The target is a GNAT family acetyltransferase from Bacillaceae.

Target sequence: MSVEISKLESVGRYIGQLAKLMVDTVDGGASIGFIAPMEKQEAEAYWQSLQLSEHTHVWVALADDNVMGTIQLHLVDKANGRHRAEIAKLMVANKARRQGIGRKLLAVAEKTAMEHNRTLLILDTEEGAPSNVLYKTSGYTFAGTIPQFAQNPYGGLRGTNLYYKHLPNGD

Starting minibinder: SNLNIYDESFKGFDPEIFREIVDAIENAKDPKDLKKRLDEVADKYPDREYEVGKILKAMIEYMEKNGLDEEVIEALIEYLYYFF

Structure prediction before any mutation:
Amino acid sequence: MSVEISKLESVGRYIGQLAKLMVDTVDGGASIGFIAPMEKQEAEAYWQSLQLSEHTHVWVALADDNVMGTIQLHLVDKANGRHRAEIAKLMVANKARRQGIGRKLLAVAEKTAMEHNRTLLILDTEEGAPSNVLYKTSGYTFAGTIPQFAQNPYGGLRGTNLYYKHLPNGD
Amino acid sequence: SNLNIYDESFKGFDPEIFREIVDAIENAKDPKDLKKRLDEVADKYPDREYEVGKILKAMIEYMEKNGLDEEVIEALIEYLYYFF
């Protein structure tokens, strides 16, 4: 599968596909802030409400105009936090897994963070999720677990693992 | 096998998928063969790849905690490196 990473200027063209990806991700058991079964209209509302800006960046991984994955970068806009950025909502379609697409998405988000002089990336992911291996092998440092952080999609509380990575200044 | 398949860390997984992953780990001849066997398990359950990933993560944690099978741990980490 040949995949191109594209930064979105708006989500509009891809709302239907992004919504399906989100529903499939939540219903598959991933903890991204929603409970299963997820309504497609709920997912569409999320993407419609997301304001892309100089502080909110979204990428999609595309195979022939089909969305195979996505990632978000949030540049912190607090006076004491403009050195920081946050990774969120990494999702890869089931059929596109085991091809390193998530790693490619992470790399472009990190590059953009460096270009904006963000020297500290922060994220969290569900305790026990396979994404923990992705982040640890991508140079992120485990900072701790907050137990009982979120309800997983099918009930029960799960902890979240906090990670950070120091980035060089972008010059 | 060095795995205690009844350990608390494995509780709650789909028993059929879990058993197939254990079989893949136990019967693999080398890391390349392990990858092939794990791909076959994941291909058999195309809507359950997230479950496969969670089981593999639990296997890594169990083996690390118990000081077991360092070559297998490395192979599983490599597998999950590309999983997303």

Every structure described here, and every gain, loss or lack of change in binding, is computed rather than measured.

The first candidate makes the replacement G53Y in helix 3 of the binder, where Gly53 only grazes the target's Pro130. It ranks far lower than the starting design, our baseline, and has no reliable placement on the target. There is probably too little room here for a ring.

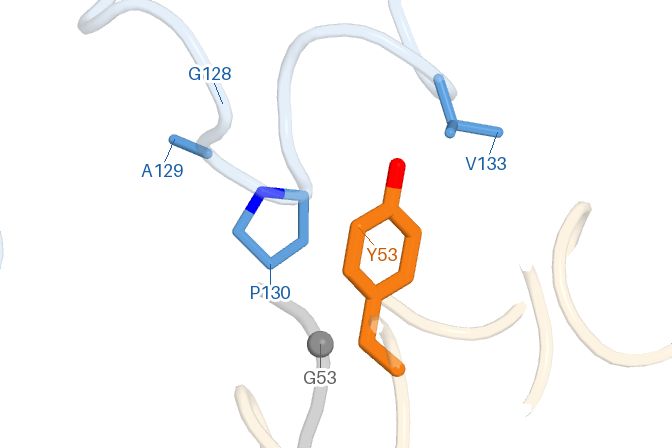
G53Y near the target's Gly128, Ala129, Pro130 and Val133, with the old residue in gray, the new one in orange and target residues in blue. Throughout, dashed lines are the polar contacts of just the one model drawn; only those that persist from model to model count as bonds in the text.

The next candidate combines E49Q, G53V, K54L and L80R. The binder's Glu49 lies against the target's Arg97 and pairs with Arg98, Gly53 grazes Pro130, Lys54 pairs with Glu126 near Arg158, and Leu80 rests on Val133. The set is predicted to impair binding severely. No dependable complex emerges, and lost salt bridges, crowding at 53 or a charge beside Val133 could each contribute.

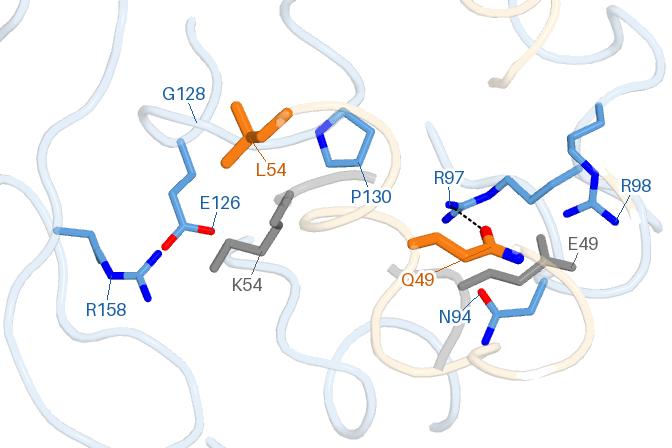
E49Q and K54L, with the target's Arg97, Arg98, Glu126 and Arg158.

Y79L changes the helix 4 tyrosine that lies against the target's Arg98. This candidate is a much poorer predicted binder, with an uncertain position on the target. An aromatic face suits arginine's flat, charged guanidinium group, and leucine presumably cannot stand in for it.

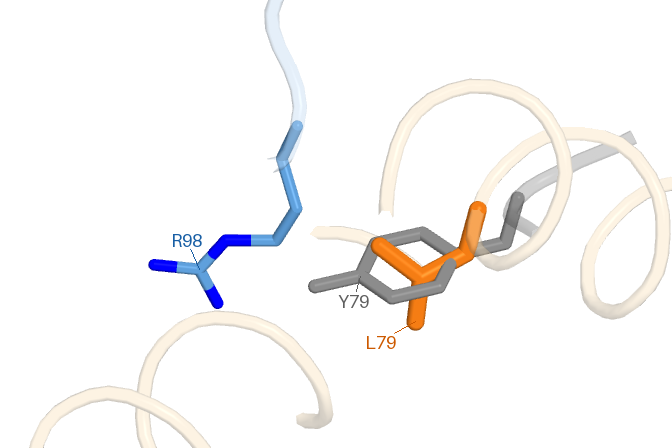
Y79L beside the target's Arg98.

In the binder's C-terminal loop, Phe83 touches the target's Arg98 and Pro130 and makes a main-chain hydrogen bond with Arg98. F83I is computed to be strongly unfavorable, and the binder no longer docks convincingly. Isoleucine keeps the hydrophobicity, so the ring's shape seems to matter, or branching near the backbone may strain the loop.

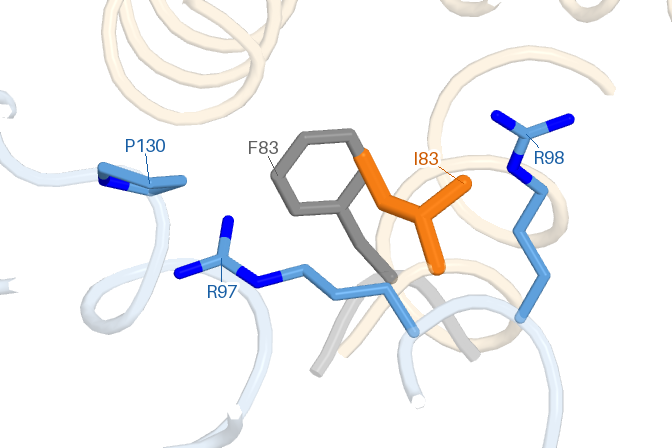
F83I among the target's Arg97, Arg98 and Pro130.

Y79W returns to the binder tyrosine that rests on the target's Arg98. It is predicted to improve binding and becomes the baseline. Trp79 keeps the same partner, and its broader ring plausibly covers the arginine better, which also fits the leucine result. The gain comes despite the binder losing close contacts from Ala42 to Arg98 and Glu49 to Arg97, and Tyr50's hydrogen bond to Glu126.

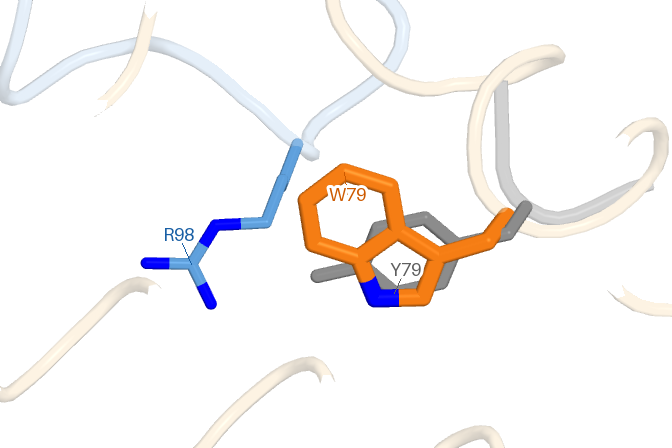
Y79W beside the target's Arg98.

With Trp79 in place, L80Q alters the neighboring leucine, which sits on the target's Val133. The candidate ranks far below the baseline and finds no trustworthy binding mode. A polar amide is likely a poor partner for valine's nonpolar side chain.

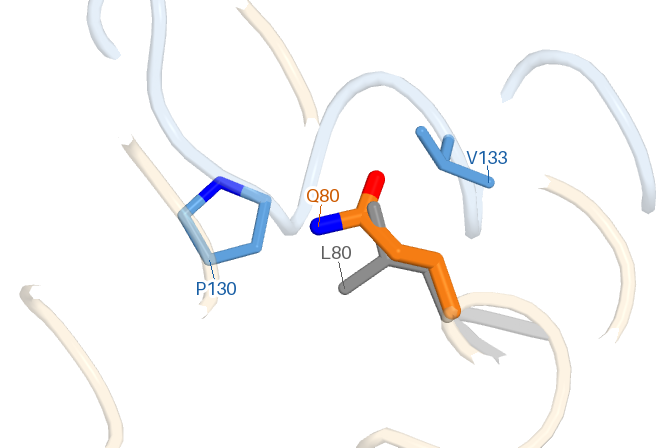
L80Q near the target's Pro130 and Val133.

E49K reverses the charge of the helix 3 glutamate that pairs with the target's Arg98. Binding is predicted to be greatly impaired, and the complex is left undefined. The likely trouble is a positive charge facing Arg97 and Arg98.

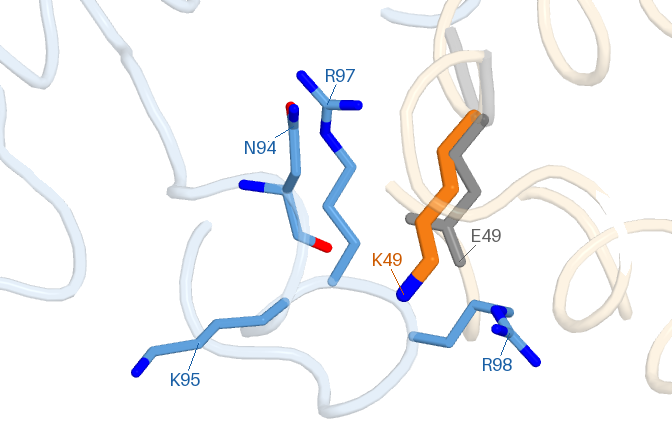
E49K overlaid on the baseline's pose, with the target's Asn94, Lys95, Arg97 and Arg98.

D39E, K57L, I60V and Y81V come together. The binder's Asp39 pairs with the target's Arg98, and Lys57 lies across Gly128, Ala129, Asn132 and Val133, near Lys136. Ile60 has no lasting partner, while Tyr81 touches Arg103 and Thr137 and shares a backbone hydrogen bond with Arg103. The combination is computed to be very unfavorable. Glu39 keeps the salt bridge and Val60 stays uninvolved, but Leu57 loses Val133 and Val81 retains only Thr137. Those losses may explain the drop, though neither is isolated.

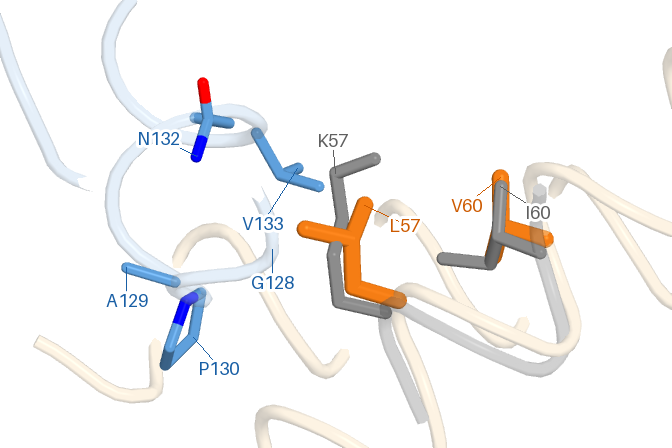
K57L and I60V, with the target's Gly128, Ala129, Asn132 and Val133.

F84T changes the binder's terminal residue, whose ring sits among the target's Val92, Pro130, Ser131 and Leu134 while its main chain hydrogen-bonds to Gly100, Ile101 and Gly102. Predicted binding is essentially unchanged, so the baseline keeps Phe84. Thr84 touches Leu90 and Leu134 and preserves the bonds to Ile101 and Gly102, while the binder's Tyr82 gains contact with Gly100. The backbone may matter more here than the ring.

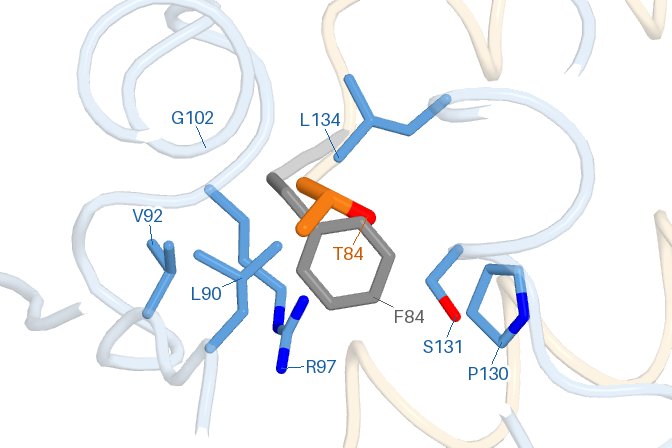
F84T among the target's Leu90, Val92, Gly102, Pro130, Ser131 and Leu134.

Another candidate carries A42M, K54L, I60V and F84L. In the baseline, Ala42 brushes the target's Arg98, Lys54 skims Gly128 and Pro130, Ile60 has no steady contact, and Phe84 occupies the site by Val92 and Leu134. This is a far poorer predicted binder. It cannot be placed reliably, and the old contacts do not reveal which replacement is responsible.

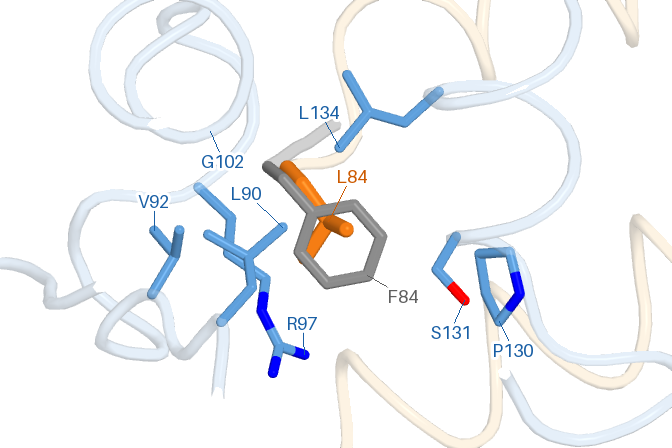
F84L among the target's Leu90, Val92, Pro130, Ser131 and Leu134.

D39G, P46A, K57R and F83G are tried as a group. Asp39 pairs with the target's Arg98, Pro46 just reaches Asn94, Lys57 covers the patch from Gly128 to Val133, and Phe83 now touches Arg97 and Pro130 while its backbone bonds to Arg98. The candidate ranks much lower, with no credible docking. Removing an acid and a ring while adding flexible glycines could weaken both the interface and the fold.

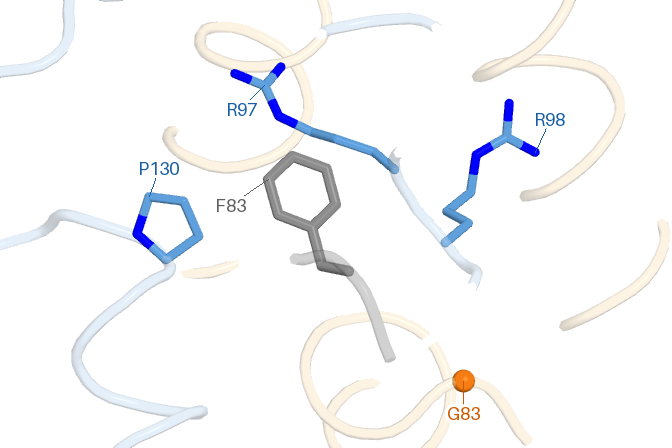
F83G overlaid on the baseline's pose, with the target's Arg97, Arg98 and Pro130.

I60W enlarges a helix 3 residue that makes no consistent contact with the target. It is predicted to impair binding heavily. Trp60 does reach the target's Val133 and Lys136, and the binder's Ile77 meets Thr137, but Lys57 is no longer close to Lys136 and Phe84 loses Leu134. The added bulk may disturb how the binder sits, at a cost the new contacts cannot repay.

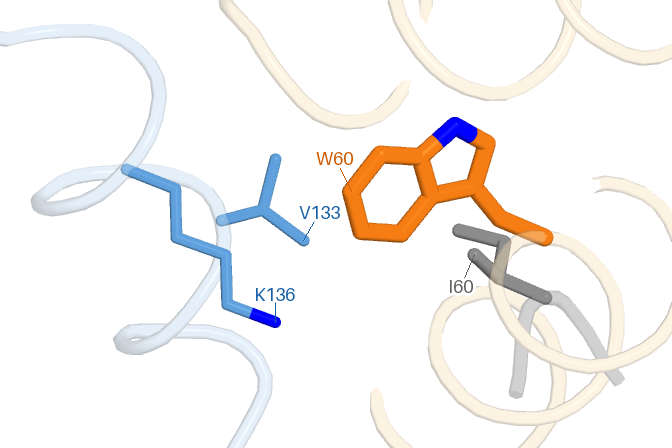
I60W beside the target's Val133 and Lys136.

K57Y replaces the helix 3 lysine that spans the target's Gly128, Ala129, Asn132 and Val133 and approaches the like charge of Lys136. The candidate is a better predicted binder and becomes the baseline, alongside Trp79. Tyr57 keeps those contacts, adds Pro130 and hydrogen-bonds to Lys136, and the binder's Tyr82 gains Gly100. The ring probably covers this patch better, while the hydroxyl turns a repulsion into an attraction.

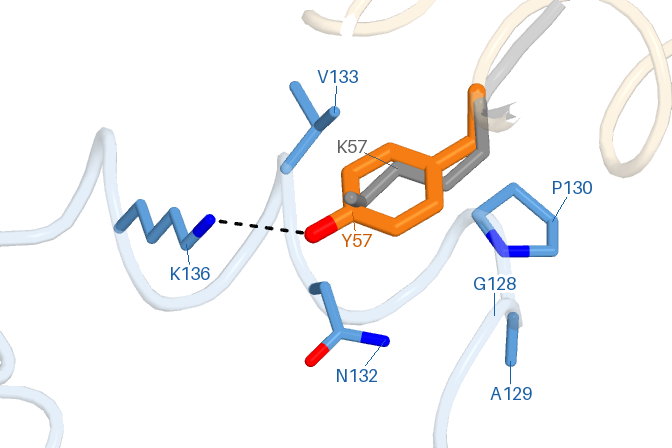
K57Y with the target's Gly128, Ala129, Pro130, Asn132, Val133 and Lys136.

D39K, A42K, Y57F and Y81F follow. Asp39 pairs with the target's Arg98 and Ala42 grazes it, Tyr57 bonds to Lys136, and Tyr81 meets Arg103 and Thr137. Together they are computed to be highly unfavorable. Phe81 keeps its contacts, but Phe57 loses Ala129, Pro130 and Lys136. Lys39 disengages, Lys42 hardly reaches Arg98, and the binder also loses Asp43's salt bridge to Arg98 and Tyr82's backbone bonds to Gln99 and Gly100. New salt bridges from Glu49 to Arg97 and Lys54 to Glu126 do not compensate. Positive charge near Arg98 and the missing hydroxyl at 57 are both plausible causes.

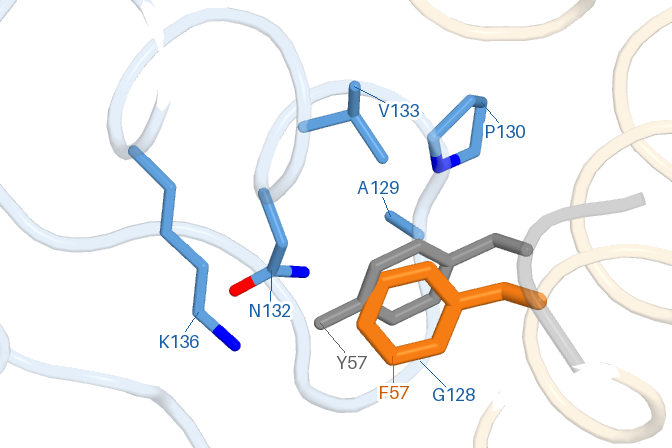
Y57F with the target's Gly128, Ala129, Pro130, Asn132, Val133 and Lys136.

The next set is G53L, K54F, Y82F and F84I. Gly53 grazes the target's Pro130, Lys54 is near Arg158, Tyr82 runs along Arg98 to Gly100 with main-chain hydrogen bonds, and Phe84 sits by Val92 and Leu134. The candidate ranks far lower and yields no dependable complex. Bulk at 53 is again a suspect, though the other replacements may contribute.

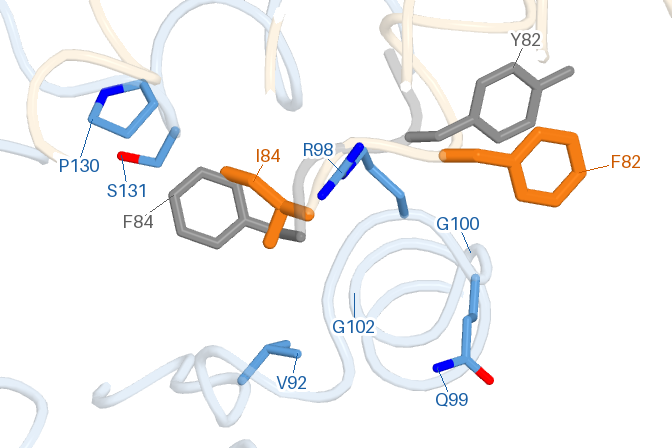
F84I and Y82F, with the target's Val92, Arg98, Gln99, Gly100 and Pro130.

D43Y, Y57L, Y81E and F84T alter Asp43, paired with the target's Arg98; Tyr57, bonded to Lys136; Tyr81, against Arg103 and Thr137; and Phe84, by Val92 and Leu134. The result is a poorer predicted binder. Tyr43 only skims Arg98, Leu57 keeps just Gly128 and Asn132, and Glu81 touches Thr137 without pairing with Arg103. Thr84 meets Leu90 and Leu134, with a backbone bond left only to Gly102. Because F84T alone is neutral on an earlier baseline, the other replacements are likelier causes.

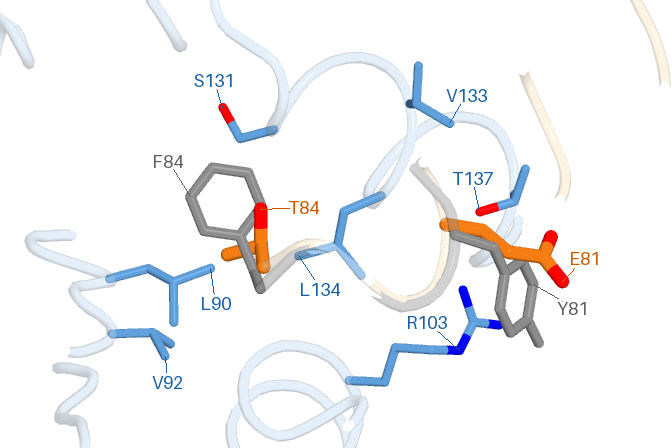
F84T and Y81E, with the target's Leu90, Arg103, Leu134 and Thr137.

Another candidate brings together E49Q, K54R, E61L and F84Q. Glu49 lies against the target's Arg97 and pairs with Arg98, Lys54 is near Arg158, Glu61 has no steady partner, and Phe84 rests among Val92, Pro130, Ser131 and Leu134. The set is predicted to improve binding and becomes the baseline. Gln49 hydrogen-bonds to Arg98 and the backbone of Asn94, Arg54 pairs with Glu126 while remaining near Arg158, and Leu61 stays uninvolved. Gln84 bonds to Arg97 and keeps Ser131, Leu134 and the main-chain bonds to Ile101 and Gly102. The binder's Asp47 and Tyr50 also gain backbone hydrogen bonds with Asn94, and Ala42 returns to Arg98. This richer polar network probably helps, but no single replacement can be credited.

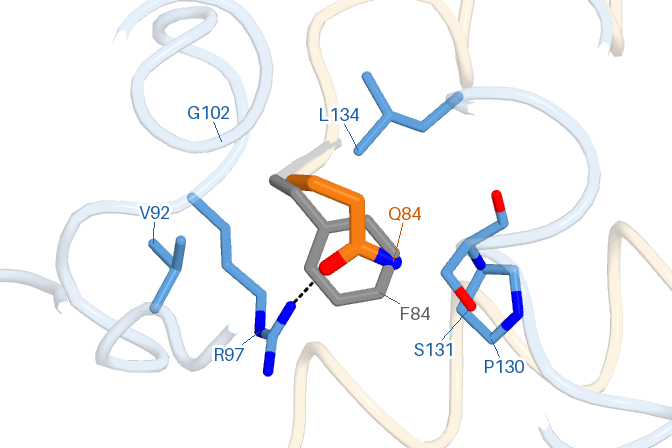
F84Q among the target's Val92, Arg97, Gly102, Pro130, Ser131 and Leu134.

That design, carrying E49Q, K54R, K57Y, E61L, Y79W and F84Q, is the best overall. It ranks far higher than the start, and its interface is predicted with confidence.

Final sequence: SNLNIYDESFKGFDPEIFREIVDAIENAKDPKDLKKRLDEVADKYPDRQYEVGRILYAMILYMEKNGLDEEVIEALIEWLYYFQ

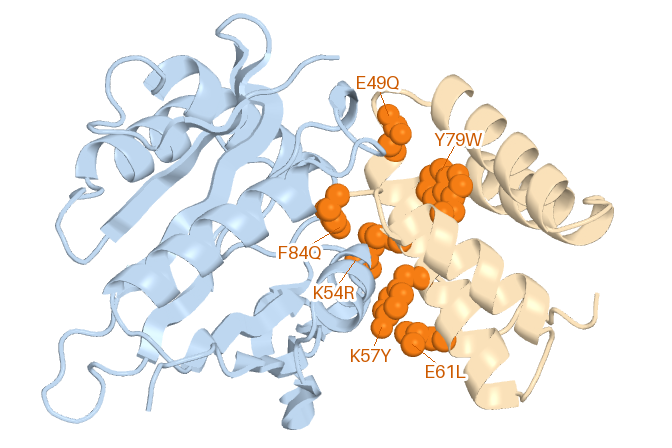
The final complex, with the target in pale blue, the binder in pale orange and side chains that differ from the start as orange spheres.

The predictions favor a binder that surrounds the target's Arg98 with acids at 39 and 43, a broad aromatic ring at 79, and an acid or amide at 49. The binder's C-terminal backbone should hydrogen-bond along the target's Arg98 to Arg103, with phenylalanine kept at 83 and probably an aromatic at 81. Position 84 can be polar, as threonine and glutamine show. Against the target's Gly128 to Lys136, the predictions favor tyrosine at 57, for its ring and hydroxyl, and nonpolar leucine at 80. Arginine at 54 can reach Glu126, though its separate contribution is unknown. They disfavor positive charge facing Arg97 and Arg98, large side chains at 53 or 60, aliphatic substitutes at 79 or 83, and a polar residue against Val133.